# Fitting a Small Helical Binder to a Carbohydrate-Binding Protein

How does a small protein hold on to a surface where aromatic rings and bare glycine backbone lie among charged side chains? It has to cover the nonpolar parts while leaving the polar groups either a partner or access to water. That was the problem posed by this site on a carbohydrate-binding protein from Nostocales.

Here is the target, possibly one domain of the full protein: MTISQTTVEEISNEMPTGEMEPQDASRRMPYPPPTPYPMMGAASLGDMPTFAMDGENLGGYSQYGVAASSRPENQLDIFTIGKDSAMYYKKCDRSVWSDWERLGGFCISAPVAVSRRENRIDTFVIGGDRSVYYKYWNGSTWSDWLNLGGYSQFGVAAAAWGEHRLDLFIVNWDGAIYQKFWDGLIWSDWEKLGGYCISTPAAVSWGLNRIDIFALGSDRAVYQNYWNGSSWVGWEKLGGYSQYGVAAASGIENRLDIYIIARNGAVYQKYWDGSNWVGWNNLGGYSIAAPAAVASAPNRVDTFVLGSDRAVYHKWYGIAD

And here is the starting minibinder, 63 residues long: VDGMTDDEMAEEIKKLYNRLEELALESPEKDKAVKEFFRKLFGSGADIKEKLELHIEEVEKLE

Folding the sequences together gives this model.
Amino acid sequence: MTISQTTVEEISNEMPTGEMEPQDASRRMPYPPPTPYPMMGAASLGDMPTFAMDGENLGGYSQYGVAASSRPENQLDIFTIGKDSAMYYKKCDRSVWSDWERLGGFCISAPVAVSRRENRIDTFVIGGDRSVYYKYWNGSTWSDWLNLGGYSQFGVAAAAWGEHRLDLFIVNWDGAIYQKFWDGLIWSDWEKLGGYCISTPAAVSWGLNRIDIFALGSDRAVYQNYWNGSSWVGWEKLGGYSQYGVAAASGIENRLDIYIIARNGAVYQKYWDGSNWVGWNNLGGYSIAAPAAVASAPNRVDTFVLGSDRAVYHKWYGIAD
Amino acid sequence: VDGMTDDEMAEEIKKLYNRLEELALESPEKDKAVKEFFRKLFGSGADIKEKLELHIEEVEKLE
């Protein structure tokens, strides 16, 4: 038996290579085309959520992927970008969905939303100048639109590890992820985090001092990096293949759920159970854009996709321990 | 006034946006004008298609 003292398996900090600097980067953000009717893919899956419900058609029209956030007492908030490129909002309160409300803006990406305390919703999107725009619900009214700067090739990701902390992530023209955060008092500058990403990343936090980001590399596989309270630990390949972006949800410490859209349009899930990554699990369905996911309770994830009609479809899944 | 479907309206707005991006590549002055337009547009209301069309005409006249 040979033991190498110098051989330590380290998680690679490198994203796959083989991309070129974007030429004509101002043209790299076209509206997504409709995807073809999917081919059936059968996969052997590990343990699945205890139950799943059929997709509910919430109507609407979206040019891009959906965003979702959750507030206490099973409140869900979803956001789309309508035919006029403005942001639209729909909420569920006690199983009753509102009508769509226009929030305005001129948006060229899928939005993102988080809730960092009761009666607070923070939404972000990329505007026509490719900078990040911010609008929030304060419990009574929606704020005006605020410009947070930056320059994004794609969309924006957001996570909140607590009431006083927001972290945003974009992919700049160099393909690297840049981060800006709210510390309870001020917004930081946009700072380069690194990596190489070909779509909007996903970000999630299961608690104080923890942020996970998920990105598609040039091979369209999912890579993970996380903040452990002291440092970003480096990129680890989780595999898979997504034709769109990636979504993430976390409802409790030590649980992460990620979602991708396979080449056939079906939703696939991989999850962290506290010790191992489990998946990829075929959840079925069909989406023409990146999914949205939010943990509305410790043992529940709600997902949203766009059907071929560009309407929003909703499913939710219970999570067994 | 038209009878455009949702898809047709979205596609028309995308075409107008792409034209503005093309114009922004032609010079720093055009780039600045287009970016400032989108900053201001974010707070405005209806008639997005008409506003885009008018701005394209304005930018085409710049150096």
């Amino acid at each position: 038996m040979t033991i190498s003292q110098t051989t330590v398996e380290e998680i690679s900090n490198e994203m796959p290579t083989g991309e070129m600097e974007p030429q004509d980067a101002s043209r790299r953000m076209p509206y997504p085309p409709p995807t073809p009717y999917p081919m059936m893919g059968a996969a052997s899956l590990g343990d699945m959520p205890t139950f799943a419900m059929d997709g509910e058609n919430l109507g609407g029209y979206s040019q891009y992927g959906v965003a979702a956030s959750s507030r206490p007492e099973n409140q869900l908030d979803i956001f789309t970008i309508g035919k006029d490129s403005a942001m639209y909002y729909k909420k569920c309160d006690r199983s009753v969905w509102s009508d769509w409300e226009r929030l305005g803006g001129f948006c060229i990406s899928a939005p993102v939303a988080v809730s960092r305390r009761e009666n607070r919703i923070d939404t972000f999107v990329i505007g026509g100048d490719r900078s990040v725009y911010y609008k929030y619900w304060n419990g009574s009214t929606w704020s005006d639109w605020l410009n947070l700067g930056g320059y994004s090739q794609f969309g924006v990701a957001a996570a909140a590890w607590g009431e006083h902390r927001l972290d945003l992530f974009i992919v700049n023209w160099d393909g690297a992820i840049y981060q800006k955060f709210w510390d309870g008092l001020i917004w930081s500058d946009w700072e380069k985090l690194g990596g190489y990403c070909i779509s909007t990343p996903a970000a999630v936090s299961w608690g104080l001092n923890r942020i996970d980001i998920f990105a598609l590399g040039s091979d369209r596989a999912v890579y993970q990096n996380y903040w452990n309270g002291s440092s970003w630990v480096g990129w680890e390949k989780l595999g898979g293949y997504s034709q769109y972006g990636v979504a993430a949800a976390s409802g409790i410490e030590n649980r992460l759920d990620i979602y991708i859209i396979a080449r056939n349009g079906a939703v696939y899930q991989k999850y962290w159970d506290g010790s191992n990554w489990v998946g990829w699990n075929n959840l079925g369905g069909y989406s023409i854009a990146a999914p949205a996911a939010v943990a509305s309770a410790p043992n529940r994830v709600d997902t949203f996709v766009l059907g071929s009609d560009r309407a929003v479809y909703h499913k939710w899944y219970g999570i067994a321990d | 006034v038209d009878g455009m479907t949702d898809d047709e309206m979205a596609e028309e707005i995308k075409k107008l946006y792409n034209r503005l991006e093309e114009l922004a590549l032609e010079s720093p002055e055009k780039d600045k004008a287009v970016k400032e337009f989108f900053r201001k547009l974010f707070g405005s209301g209806a008639d997005i298609k008409e506003k885009l069309e008018l701005h394209i005409e304005e930018v085409e006249k710049l150096e």

All the structures and binding effects you will meet came from a predictive model, so take them as plausible guesses rather than measurements.

The binder began with three helices, each touching target F106. Every mutant was made from the best design so far, which I will call the baseline, and compared with it.

## The charged rim and the aromatic patch

The first mutant combined D6->W and L25->N. Binder D6 had rested against target Y61 and formed a salt bridge with target K83, while L25 had no lasting contact. Computed binding went down sharply. The mutant could not be placed reliably on the target, so the lost charge pair is only a possible cause.

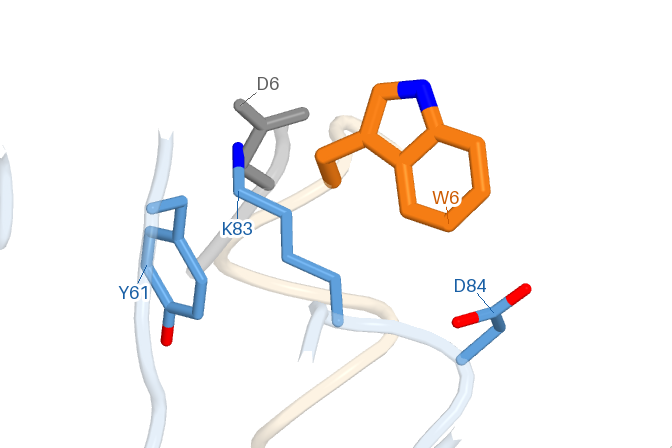
D6->W near target Y61, K83 and D84, with the old side chain gray, the new one orange and target residues blue. Here and below, any dashes link polar atoms that lie close in one sampled model; the description keeps to bonds found in a majority of the models.

Next came F38->T and F42->S, on the second helix. Binder F38 had covered target F106, G128 and D129, and F42 had lain across target G105, F106, G127, Y133 and W145. This was a far poorer predicted binder, with no dependable pose. Small polar side chains probably could not cover the surface that the rings had.

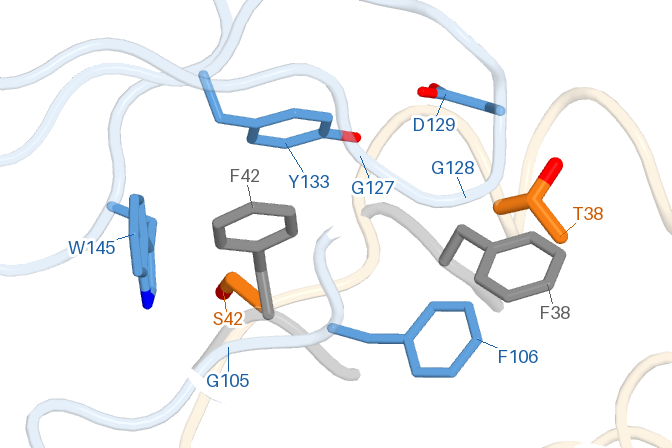
F42->S and F38->T beside target F106, D129, Y133 and W145.

What about M9->D with R39->N? Binder M9 had leaned on target K83, and R39 had hydrogen-bonded to target N147. Computed binding fell steeply, and no clear arrangement emerged. Both replacements shortened long, flexible side chains, so lost reach may have mattered.

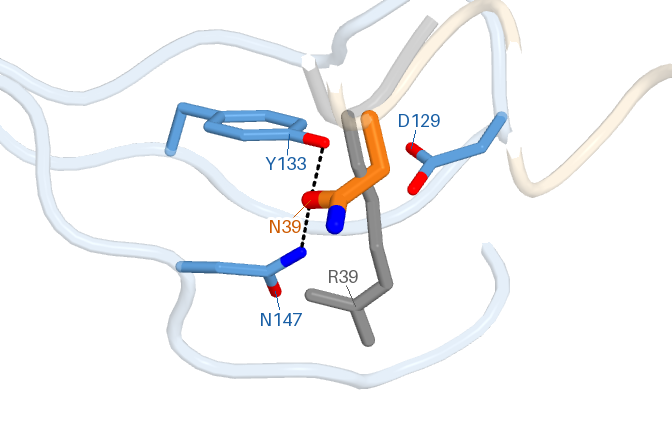
R39->N near target D129, Y133 and N147.

D6->N and F38->H revisited the salt bridge to target K83 and the ring over target F106, G128 and D129. The result was a much poorer predicted binder that lacked a trustworthy pose. Shapes changed only modestly, which suggests that the missing charge or the more polar ring was responsible.

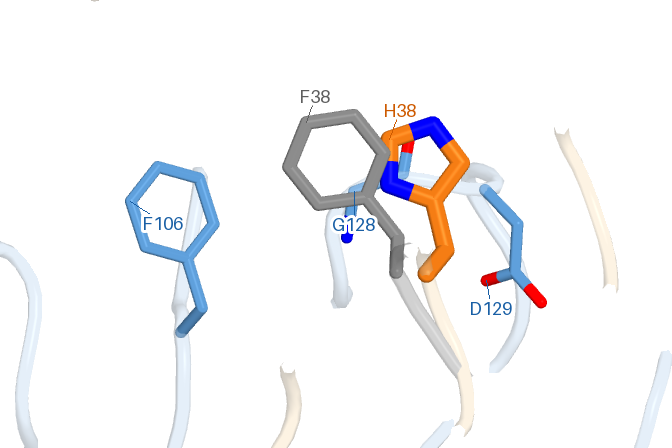
F38->H beside target F106, G128 and D129.

D6->M and F42->H altered that same salt bridge and the ring lying against target Y133 and W145. Computed binding dropped a long way, leaving the binder's position uncertain. Methionine cannot pair with a charge, and histidine may have been too polar for the patch, but I cannot separate those effects.

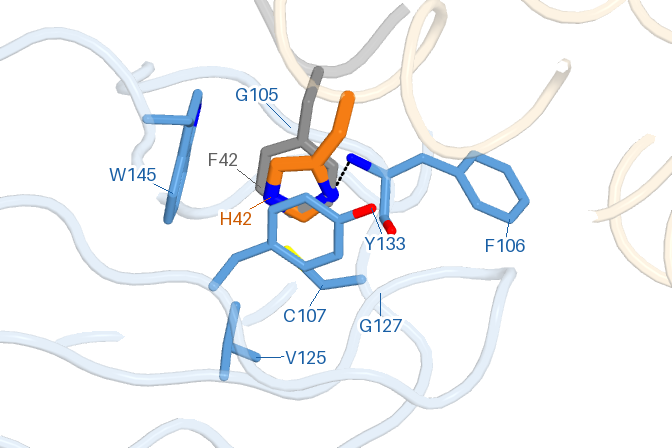
F42->H among target F106, V125, Y133 and W145.

## Around the target's glycine loops

Another mutant carried Y17->V, L25->T and I48->T. Binder Y17 had touched target F106, I108 and G128, hydrogen-bonding to the G128 backbone. Binder I48 had met target D84 and F106, and L25 had no regular partner. It was a poorer predicted binder. V17 and T48 reached only target F106, and although binder K14 gained target Y64, the first helix lost packing against target K83 and D84. Valine's shorter reach and missing hydrogen bond plausibly contributed.

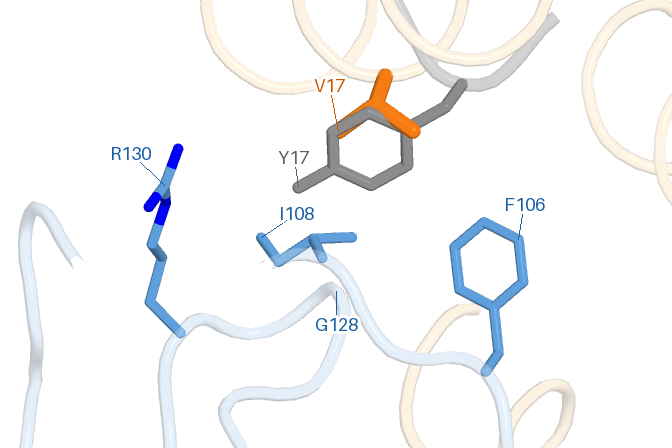
Y17->V near target F106, I108, G128 and R130.

R39->K and G43->K were also made on the starting design. The arginine had bonded to target N147, while the glycine had made no consistent contact. Computed binding went up, and this became the baseline. K39 grazed target D129, Y133 and N147, K43 brushed target W145, and binder F42 gained a backbone-to-backbone hydrogen bond with target G105. With the lysines touching so lightly, better seating of the helix may have been the benefit.

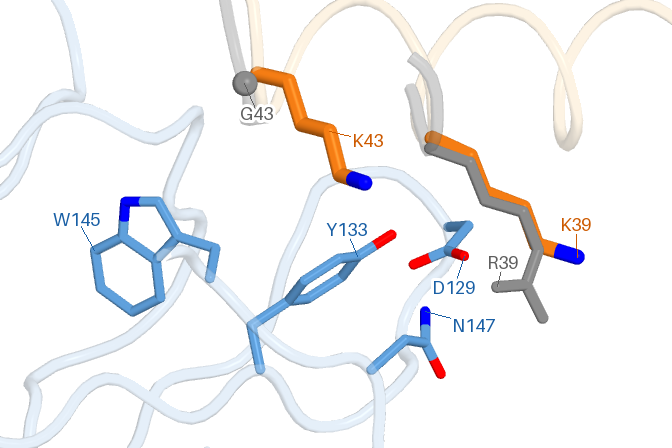
R39->K and G43->K near target D129, Y133, W145 and N147.

A10->V and L52->F enlarged two nonpolar side chains. Binder A10 had sat against target Y61, Q63 and K83, and L52 against target F106. Computed binding was essentially unchanged, so the baseline stayed. Both new residues kept those partners, but the binder shifted, losing the contact of I13 with target D84 and a backbone hydrogen bond from G45 to target R102. Extra bulk apparently bought nothing overall.

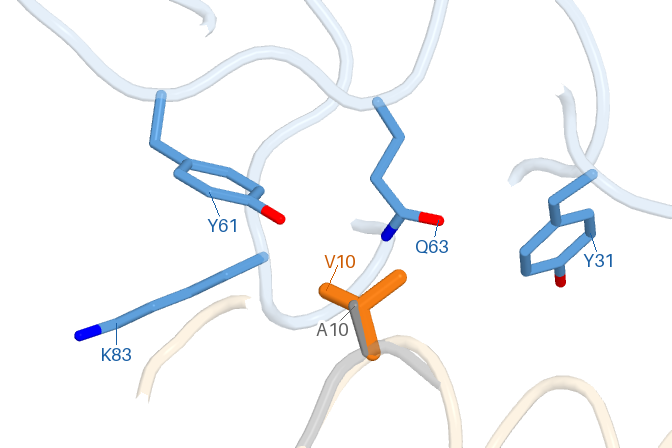
A10->V near target Y61, Q63 and K83, with the old binder laid onto the new pose.

Then came K39->S with F42->E. Binder K39 had lightly touched target D129, Y133 and N147, and F42 had filled the aromatic patch, by now reaching target C107 and V125 too. Down went computed binding, by a wide margin, with no reliable placement. Burying a carboxylate on that largely nonpolar surface was probably costly, although the lost lysine could also have counted.

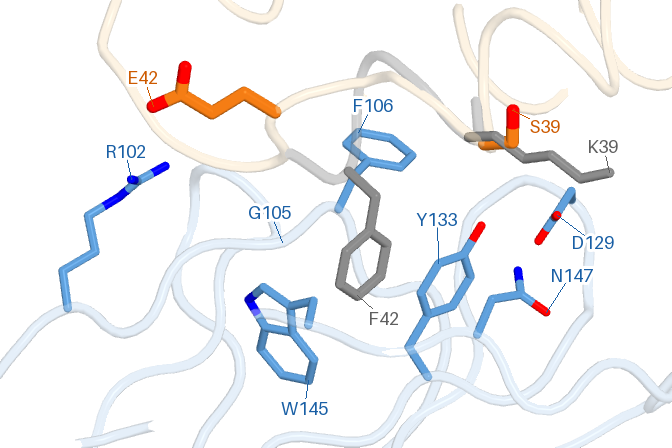
F42->E and K39->S near target F106, D129, Y133 and W145, with the mutant laid onto the earlier pose.

Y17->H and F38->L replaced two rings that had both touched target F106 and G128, the tyrosine also bonding to the G128 backbone. This proved a better predicted binder, and both replacements were carried forward. H17 and L38 preserved their predecessors' contacts, including that hydrogen bond. Elsewhere, binder A10 lost target K83, and F42 lost its backbone bond to target G105. The contacts do not explain the gain, but they suggest that position 38 needed nonpolar bulk more than a ring.

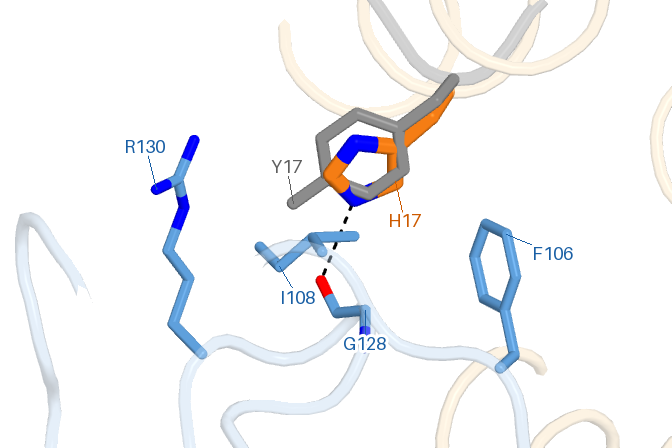
Y17->H beside target F106, I108, G128 and R130.

Now consider M9->S with F42->W. The methionine had lain along target K83, and the phenylalanine had nestled among target F106, V125, Y133 and W145. A far poorer predicted binder resulted, and its pose was unresolved. Tryptophan may have been too large for the space, or serine may have removed useful support at the rim.

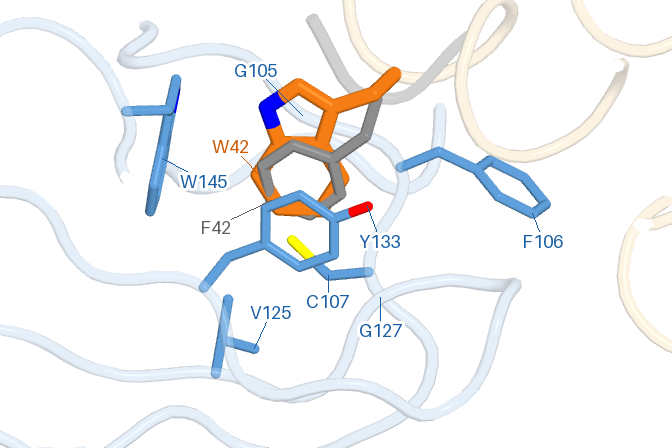
F42->W among target F106, V125, Y133 and W145.

## From the rim to the third helix

The next mutant brought together D6->E, E36->K and E60->K. Of the old residues, only D6 had steadily engaged the target, at Y61 and K83. Computed binding rose, and all three replacements entered the baseline. E6 scarcely reached target K83, but binder D7 left target Y61 and took over the salt bridge. Binder K14 gained a hydrogen bond to target Q63 as A10 lost touch with it, and the binder's A46 backbone bonded to target R102. This rearrangement may have helped, as may the altered overall charge.

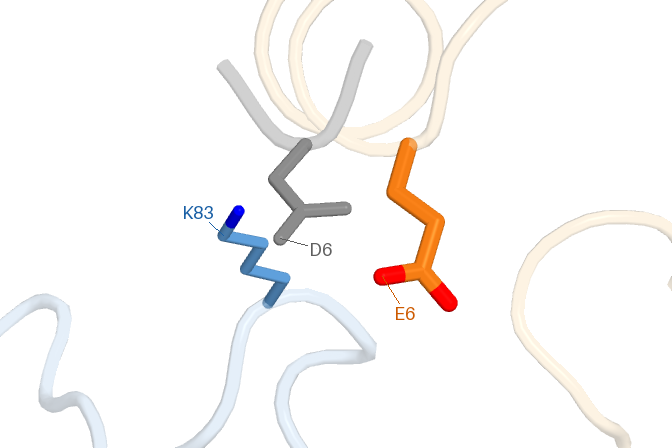
D6->E beside target K83, with the old binder laid onto the new pose.

On the third helix, K51->G was paired with H55->Y. Both old residues had touched target F106, and K51 had also hydrogen-bonded to the backbone of target D84 and G105, despite the like charge of target R102 nearby. Computed binding went down heavily. Y55 still met target F106, but G51 hardly did, and binder H17 lost target F106, I108 and its bond to G128. Removing the lysine probably cost an anchor, and glycine may have loosened the helix.

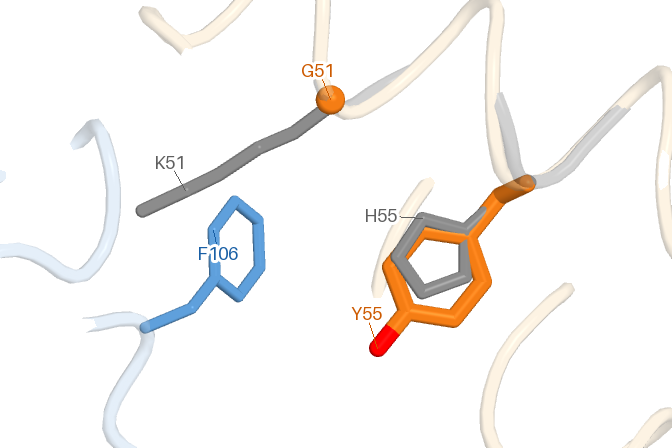
K51->G and H55->Y around target F106, with the old binder laid onto the new pose.

## The central phenylalanine and its surroundings

L41->Q and F42->Y changed neighbors that had both pressed against target F106, with F42 extending across the aromatic patch. The mutant was a much poorer predicted binder. Q41 kept its contact, and Y42 even hydrogen-bonded to the backbone of target F106, but it lost target C107, V125 and G127. The pose moved, separating binder K39 from a salt bridge with target D129, and K51 from target F106. One new hydrogen bond apparently could not repay the disturbed packing.

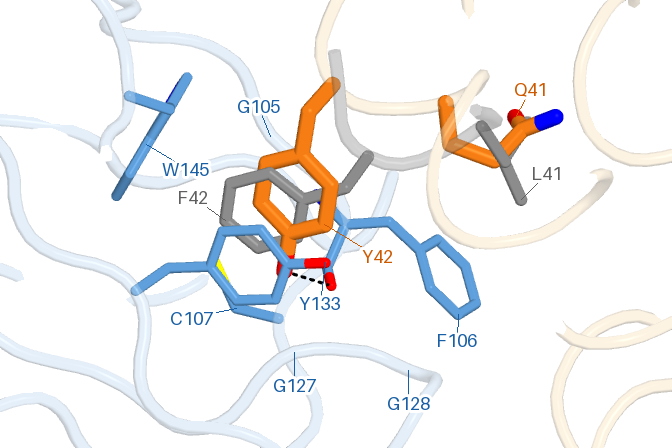
F42->Y and L41->Q near target G105, F106, Y133 and W145.

D31->M came with H55->L. Binder D31 had no stable contact with the target, while H55 had rested on target F106. This was a better predicted binder and became the baseline. M31 also stayed clear, and L55 kept the same partner. Leucine may have offered the ring a more suitable nonpolar surface, though an indirect effect of M31 cannot be excluded.

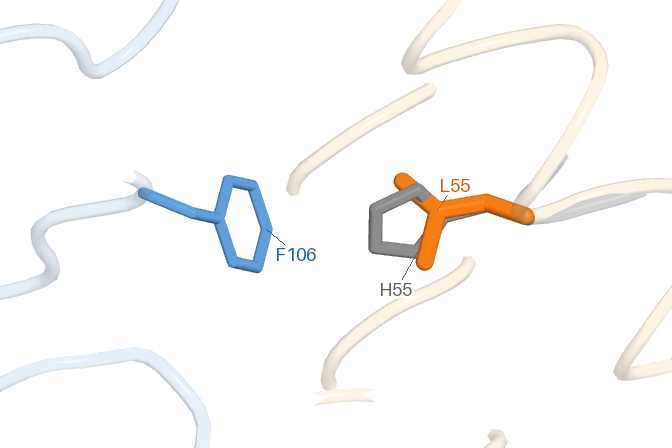
H55->L beside target F106.

E21->Q and F42->H changed a salt bridge to target R130 and the ring in the aromatic patch. Computed binding declined. Q21 held target R130 by a hydrogen bond, while H42, like the earlier tyrosine, bonded to the backbone of target F106 and lost target C107, V125 and G127. Binder I48 also left target K83, and L55 left target F106. Both the neutralized charge and the reduced packing were plausible costs.

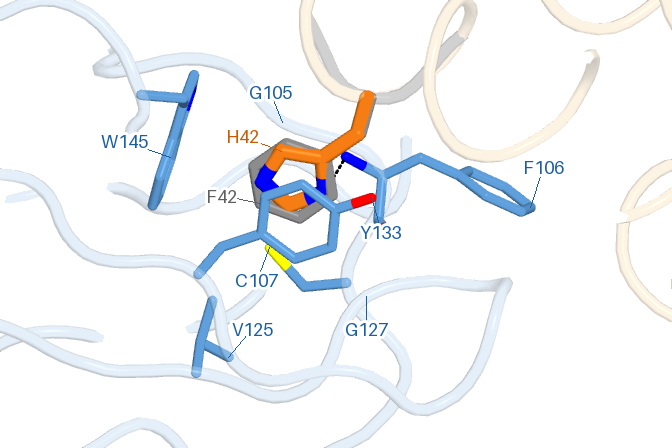
F42->H among target F106, C107, V125 and G127, with the old binder laid onto the new pose.

E21->K was tried with K43->R. The glutamate had paired with target R130, and the lysine had just skimmed target W145. Computed binding fell greatly, and no convincing pose remained. Repulsion between binder K21 and target R130 is the natural explanation, although the two replacements were not tested separately.

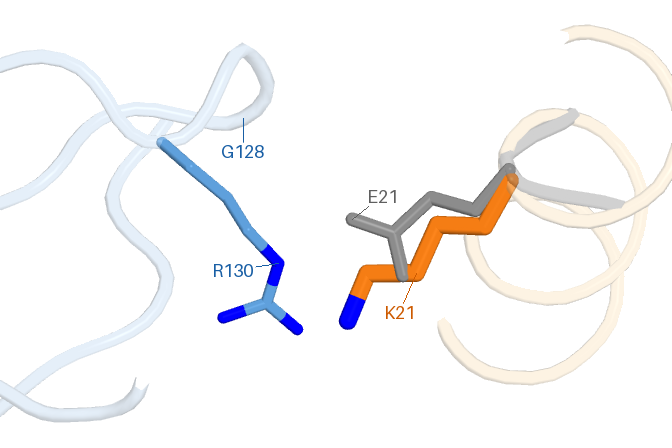
E21->K near target G128 and R130, with the mutant laid onto the earlier pose.

## The whole interface

The best design carried D6->E, Y17->H, D31->M, E36->K, F38->L, R39->K, G43->K, H55->L and E60->K. It was a far better predicted binder than the start, with a confidently modelled interface.

Here is its sequence: VDGMTEDEMAEEIKKLHNRLEELALESPEKMKAVKKFLKKLFKSGADIKEKLELLIEEVKKLE

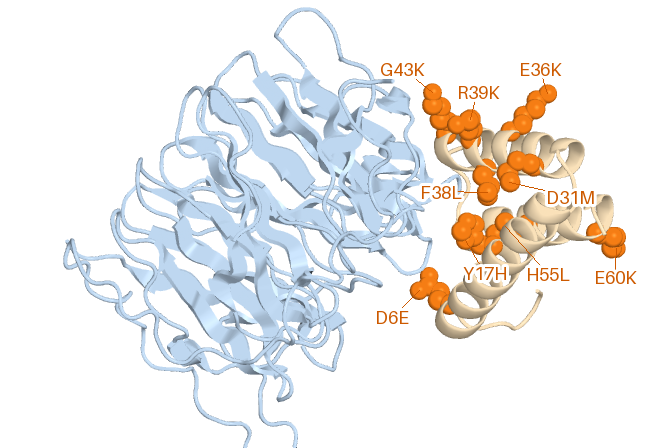
The final complex, with the target pale blue, the binder pale orange and side chains that differ from the start as orange spheres.

So what does this target want? Replacements always came in groups, so preferences at single positions are inferences. The predictions favored a largely nonpolar collar around target F106, built from binder I13, L38, L41, F42 and L55. At binder position 42 they favored phenylalanine, reaching toward target V125, Y133 and W145. Every mutant with a smaller, larger or more polar residue there fared worse. At position 17 they favored a ring that could both pack and hydrogen-bond to the backbone of target G128, as histidine and tyrosine did.

Around that center, they favored complementary charges: acidic binder residues at 6 and 7 near target K83, E21 opposite target R130, and K39 opposite target D129, with binder K51 reaching the target's backbone. The things to avoid were neutralizing or reversing those charges, shortening those long side chains, and trading nonpolar packing at binder positions 38, 41 and 42 for polar groups, even when a new hydrogen bond came with the trade.